# A nanobody against a Terriglobus HMA domain

The target was an HMA domain-containing protein from Terriglobus, possibly a single domain of it.

Target sequence: MTTVDVLYHFEIAPSERSVLAIARIREVYGIRRVTLDERAKTIGLEYDATRLAEPAVRQLVRRAGVMLVDPPSPEEPLEIDDPAVAQA

Starting nanobody (VHH): QVQLQESGGGLVQPGGSLRLSCAASGSTFGIVGMGWYRQVPGKERELVATITRSGETEFADSARGRFTISRGNAKNTVYLQMNNLKPEDTAVYYCWSVSRGRTIIETWGQGTQVTVSS

Co-folded model of the target and the binder:
Amino acid sequence: MTTVDVLYHFEIAPSERSVLAIARIREVYGIRRVTLDERAKTIGLEYDATRLAEPAVRQLVRRAGVMLVDPPSPEEPLEIDDPAVAQA
Amino acid sequence: QVQLQESGGGLVQPGGSLRLSCAASGSTFGIVGMGWYRQVPGKERELVATITRSGETEFADSARGRFTISRGNAKNTVYLQMNNLKPEDTAVYYCWSVSRGRTIIETWGQGTQVTVSS
């Protein structure tokens, strides 16, 4: 059994409809916990990685109507794919 | 801090109708929506219908066209009107509410039995 935690960020507070849909994510097989923090603008999920992949979990959140954004300080995966740049 | 009280369940013939009621009390200010789930013994609980505080509704496919959901004048009571009932609608029906606060809080009623049988 492998439990993974994920934290997603949003900017716009979820609507009434979306809050209901978020509550229902707890019914999905493999989801263990869902925590909405409107002050921090985050939604956290604990899930069973043997049942769900992270892209599927992210999609559950998006289908609930949460307008996800990148974290406040995303780092550069795109920049890392050119490892010679820092030495030139 | 929210309490839910269901009523209106019972025994009815196929093709009949029932109206379930759910009254919310306690800290109701934060409720963003309410609804109904049902559960057949040995199966997982399933959504039947929801209604938001602003009045938007959603229905499971099994309920669409036969059931309606509404709110009372004070918006702390919801009703499920069930028409053209079938034996497969036999279940315990639970009222459900969702409150918005520091986080999401779900509250469940104790359930009311609906039995559709000859």

The site centred on a target helix, where nonpolar Val19, Leu20, Ile22 and Ala23 lay among charged Glu16, Arg17, Arg24, Arg26 and Glu27. Beside it ran a strand and loop spanning Val34 to Arg39. Numbering is sequential along each chain and follows no antibody scheme. Every structure and outcome here reflects a computed view of the interface, not a laboratory measurement.

## CDR3 along the helix and strand

The first design carried the CDR3 swap I104M, and the predicted result was a gain in binding over the starting nanobody. Like isoleucine, Met104 rested against target Val19, Ile22, Ala23 and Leu36, but it added a backbone-to-backbone hydrogen bond with Leu36. Its flexible, unbranched side chain may have let the loop settle against the strand. The swap was kept.

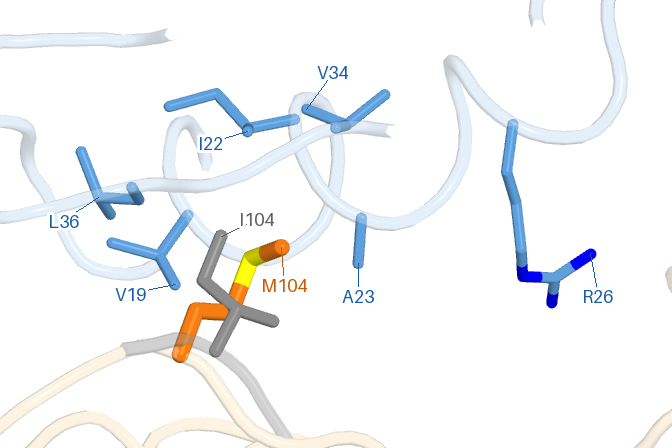
I104M is shown near target Val19, Ile22, Ala23 and Leu36, with the old side chain gray, the new one orange and target residues blue. Here and below, any dashes link polar atoms that lie close in one sampled model; some don't hold up in repeat predictions, and the text doesn't count them.

The design with W96F and R102S was modelled as a far worse binder than the best design so far. In CDR3, Trp96 had covered target Leu20 and Arg24, whereas the smaller phenylalanine only grazed Leu20. Ser102 removed a positive charge near target Arg39 but made little contact, and binder Tyr37 lost its hydrogen bond to target Glu27. Reduced packing was a plausible cause, though neither swap was tested alone.

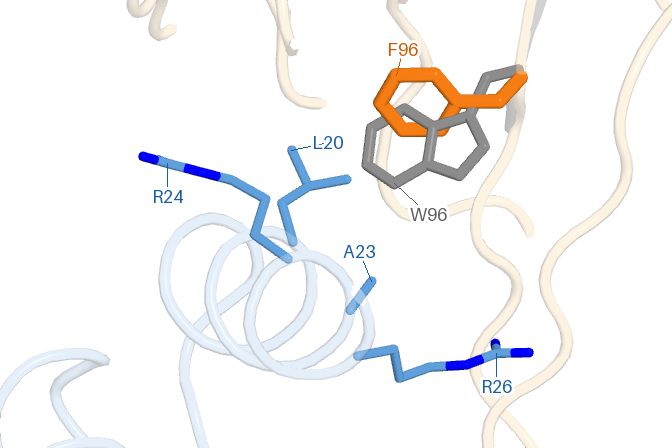
W96F is shown with target Leu20, Ala23, Arg24 and Arg26.

E106D produced looser predicted binding than the best design so far. The shorter acid in CDR3 kept the salt bridge to target Arg26 but no longer lay against Ala23 and Arg26. Binder Thr103 also lost its hydrogen bond to the backbone of target Leu36. In this setting, glutamate's extra reach seemed useful.

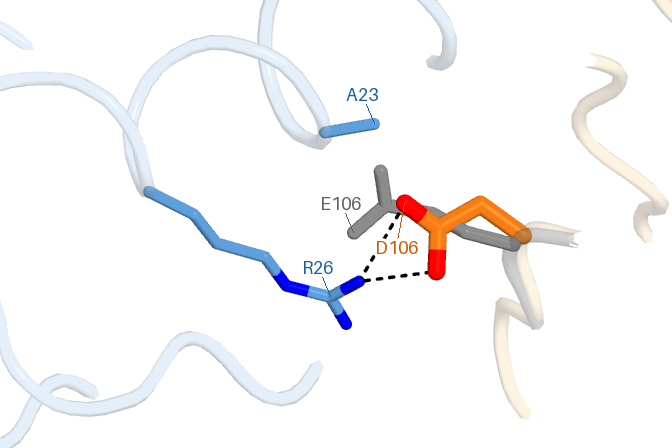
E106D is shown with target Ala23 and Arg26.

A design combining R102H and T103L was set against the best design so far, and its computed binding was superior. Binder Arg102 had sat near the like charge of target Arg39. Histidine instead leaned on Arg39, hydrogen-bonded to Asp37 and paired its backbone with that of Glu38. Leu103 exchanged threonine's bond to target Leu36 for packing against Asp37. Less repulsion and a closer fit may have outweighed the lost salt bridge between binder Glu58 and target Arg17. Both swaps were carried forward, their separate contributions unknown.

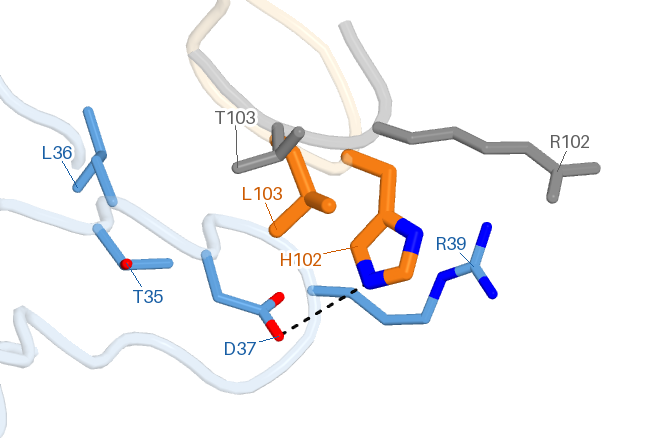
R102H and T103L are shown with target Thr35, Leu36, Asp37 and Arg39.

## The nonpolar face of the helix

With V98L, binding was expected to be poorer than in the best design so far. Val98 in CDR3 touched target Leu20 and Ala23, and leucine reached Val19 as well. However, binder Tyr37 lost its hydrogen bond to target Arg24, while binder Thr52 and Ser54 lost contacts with target Glu16. The added bulk may have nudged the helix away from these partners.

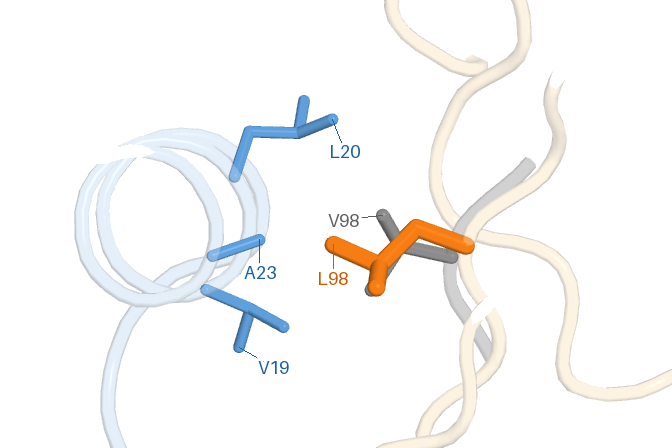
V98L is shown with target Val19, Leu20 and Ala23.

For R53S with V98W, the prediction was a large loss relative to the best design so far. Ser53 in CDR2 hydrogen-bonded to target Glu16, which arginine had only brushed. Trp98 left target Leu20 and spread over Val19, Ile22, Ala23 and Leu36. Meanwhile, target Arg24 lost contacts with binder Tyr37 and Trp96, and binder His102 lost its bond to target Asp37, suggesting a shifted interface.

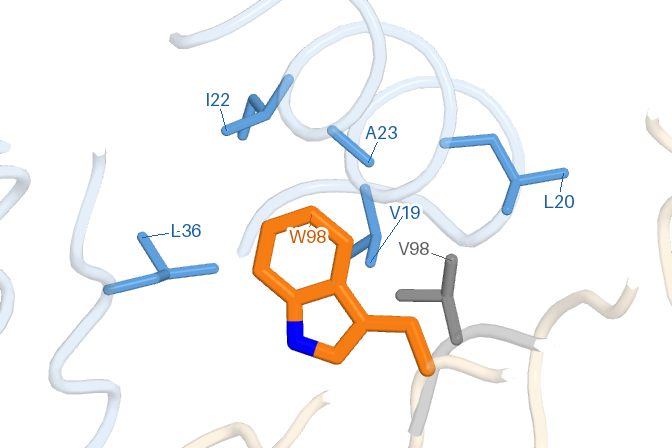
V98W is shown with target Val19, Leu20, Ile22, Ala23 and Leu36.

V98W alone gave a far worse predicted binder than the best design so far. No reliable bound arrangement emerged, so contacts could not explain the result. Taken with leucine, it suggested that valine's place over target Leu20 and Ala23 had little room to spare.

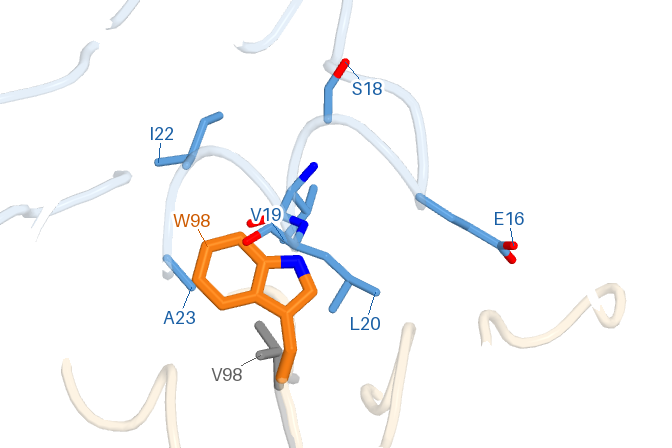
V98W, laid onto the earlier design's pose, is shown near target Val19, Leu20, Ile22 and Ala23.

V32K in CDR1 produced much looser modelled binding than the best design so far. Valine had nestled against target Glu16 and Val19, while lysine merely skimmed Glu16 and Leu20, forming no salt bridge. Binder His102 also lost its backbone bond with target Glu38. A long, charged side chain apparently could not replace compact packing, even beside an acid.

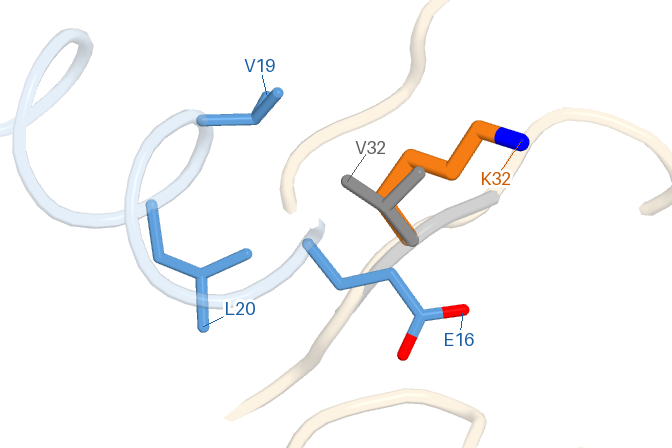
V32K is shown with target Glu16, Val19 and Leu20.

When V98W and I105T were set together against the best design so far, predicted binding was greatly inferior. The nanobody could not be placed on the target with confidence. Binder Ile105 had made no lasting target contact, and tryptophan at 98 had already sufficed for a large loss, making it the likelier cause.

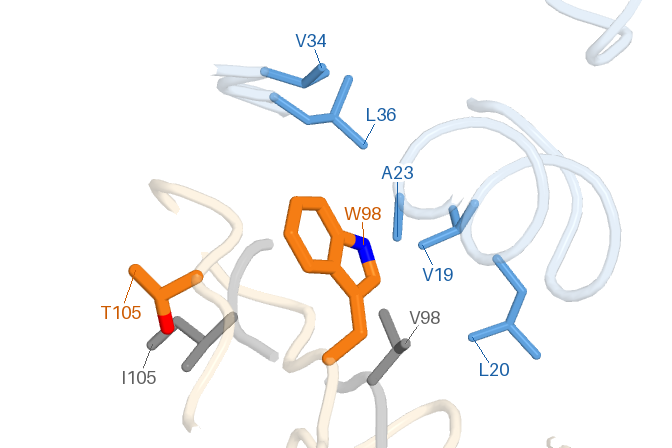
V98W and I105T are shown near target Val19, Leu20, Ala23 and Leu36.

## The far end of CDR3

With I105T alone, binding was expected to be comparable to the best design so far. Neither isoleucine nor the smaller, polar threonine held a steady contact with the target, which probably explained the tolerance. The swap was not kept.

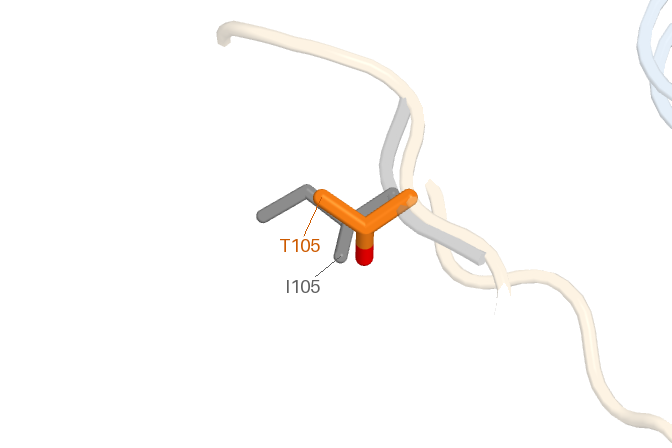
I105T is shown with no target residue close enough to be drawn.

For I105T with E106D, the computed result was rough parity with the best design so far, and neither swap was kept. Asp106 again retained the salt bridge to target Arg26 while giving up packing on Ala23 and Arg26. E106D had been harmful earlier, but this design also differed at binder positions 102, 103 and 105, and had no Thr103 hydrogen bond to lose. The cost of the shorter acid seemed to depend on its neighbours.

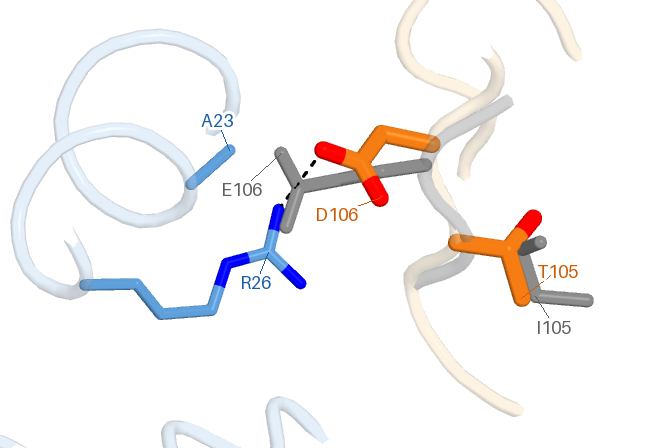
I105T and E106D are shown with target Ala23 and Arg26.

## The helix's charged rim and its neighbours

The design with R53S and S54D was predicted to be a worse binder than the best design so far. Ser53 gained a hydrogen bond to target Glu16, but Asp54 lost those that serine had made to it, and binder Thr52 came away too. Repulsion between the acids was a reasonable explanation, although S54D was never isolated.

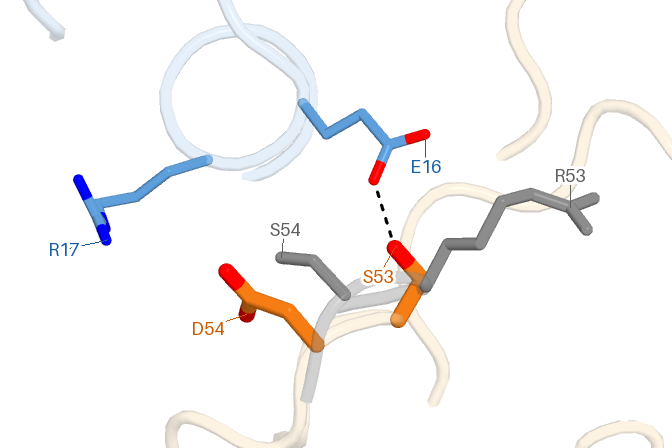
R53S and S54D are shown with target Glu16 and Arg17.

V32I produced looser computed binding than the best design so far. Isoleucine kept valine's contacts with target Glu16 and Val19 and added Leu20. Yet binder Tyr37 lost its bond to target Arg24, and CDR2 lost part of its hold on Glu16. As with V98L, one extra carbon appeared to improve local packing at the expense of the wider fit.

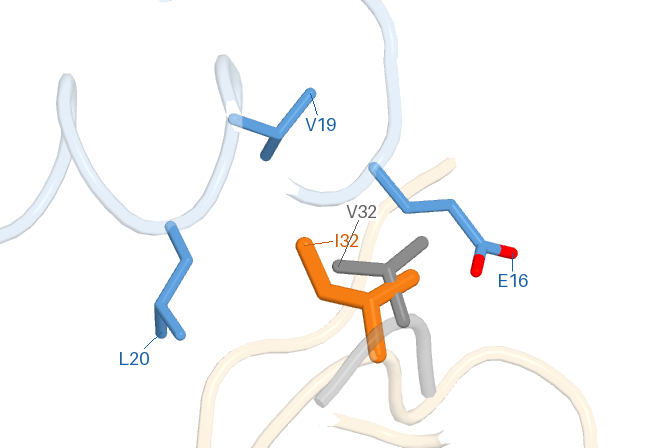
V32I is shown with target Glu16, Val19 and Leu20.

Set against the best design so far, E106W was far inferior in predicted binding. Tryptophan lay against target Arg26 but lost the salt bridge and the contact with Ala23. Hydrogen bonds to target Arg24 and Glu16 also disappeared. Since aspartate had cost less, negative charge probably mattered more here than length.

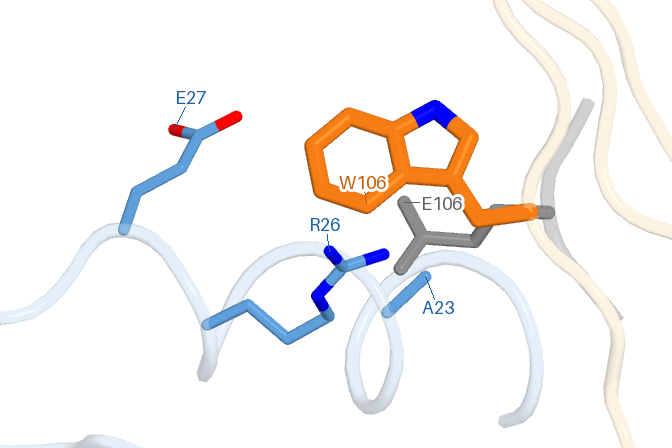
E106W is shown with target Ala23, Arg26 and Glu27.

With G33N and R53Y, binding was expected to be much poorer than in the best design so far. Asn33 in CDR1 pressed on target Leu20, which glycine had scarcely touched, and binder Val98 lost its contact there. Tyr53, like arginine, only brushed target Glu16. A polar side chain may have intruded on the nonpolar patch, but the two effects could not be separated.

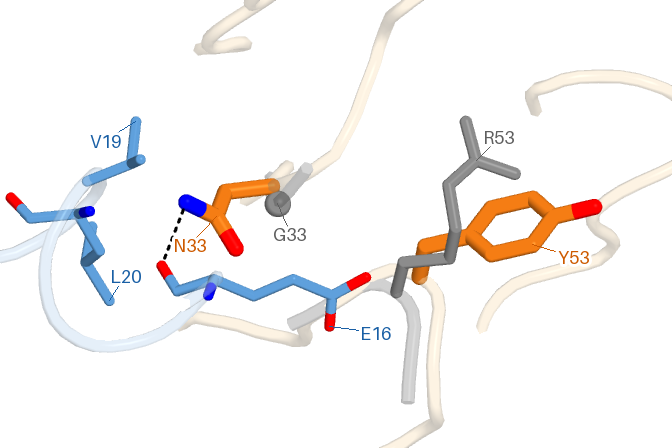
G33N and R53Y are shown with target Glu16, Val19 and Leu20.

For I51L with W96F, the modelled result was a loss relative to the best design so far. Position 51 in CDR2 hardly reached target Leu20 with either side chain. Phe96 kept target Arg24 but lost Leu20, and binder Tyr37 lost its bond to target Glu27. Salt bridges rearranged, with binder Arg45 gaining target Glu27 and binder Glu58 replacing Glu56 at target Arg17. Both Phe96 designs thus hinted, without proof, that the larger ring fitted better.

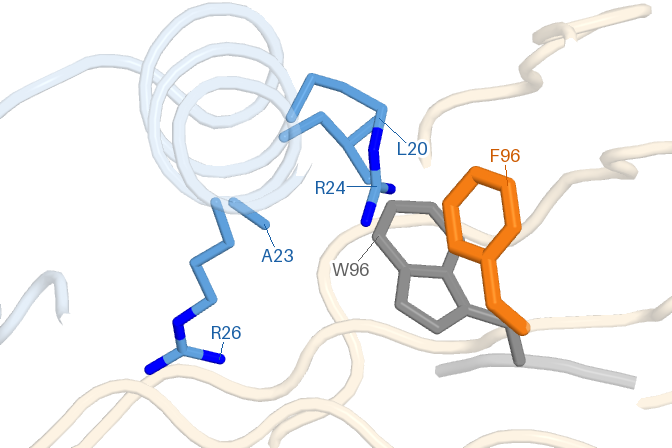
W96F is shown beside target Leu20, Ala23, Arg24 and Arg26.

## The whole interface

The best design overall carried I104M, R102H and T103L. It was predicted to bind far better than the start, with a confidently modelled interface.

Final sequence: QVQLQESGGGLVQPGGSLRLSCAASGSTFGIVGMGWYRQVPGKERELVATITRSGETEFADSARGRFTISRGNAKNTVYLQMNNLKPEDTAVYYCWSVSRGHLMIETWGQGTQVTVSS

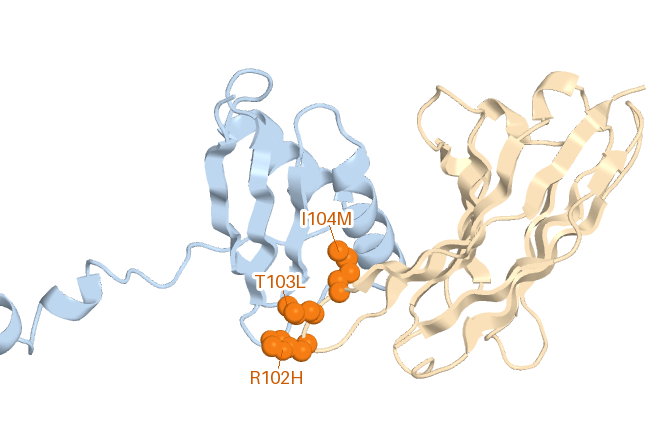
The final complex is shown with the target pale blue, the binder pale orange and the side chains changed by I104M, R102H and T103L as orange spheres.

The predictions favored a binder whose CDR3 joined the target's helix to its strand and loop, with flexible, nonpolar Met104 reaching target Leu36 and the His102 and Leu103 pair lying along target Asp37 to Arg39. Over the helix, they favored compact valines at binder positions 32 and 98 and, less certainly, tiny Gly33 and broad, aromatic Trp96.

Around the rim, the preferred design kept an acid at 106 for target Arg26, a small hydrogen-bonding serine at 54 for target Glu16, and framework Tyr37 for target Arg24 and Glu27. Binder position 105 tolerated threonine. The predictions argued against enlarging 32 or 98, removing the charge at 106 and, tentatively, placing like charges opposite the target at 54 or 102. Added local contact was no help when it came with a loss of the surrounding hydrogen bonds.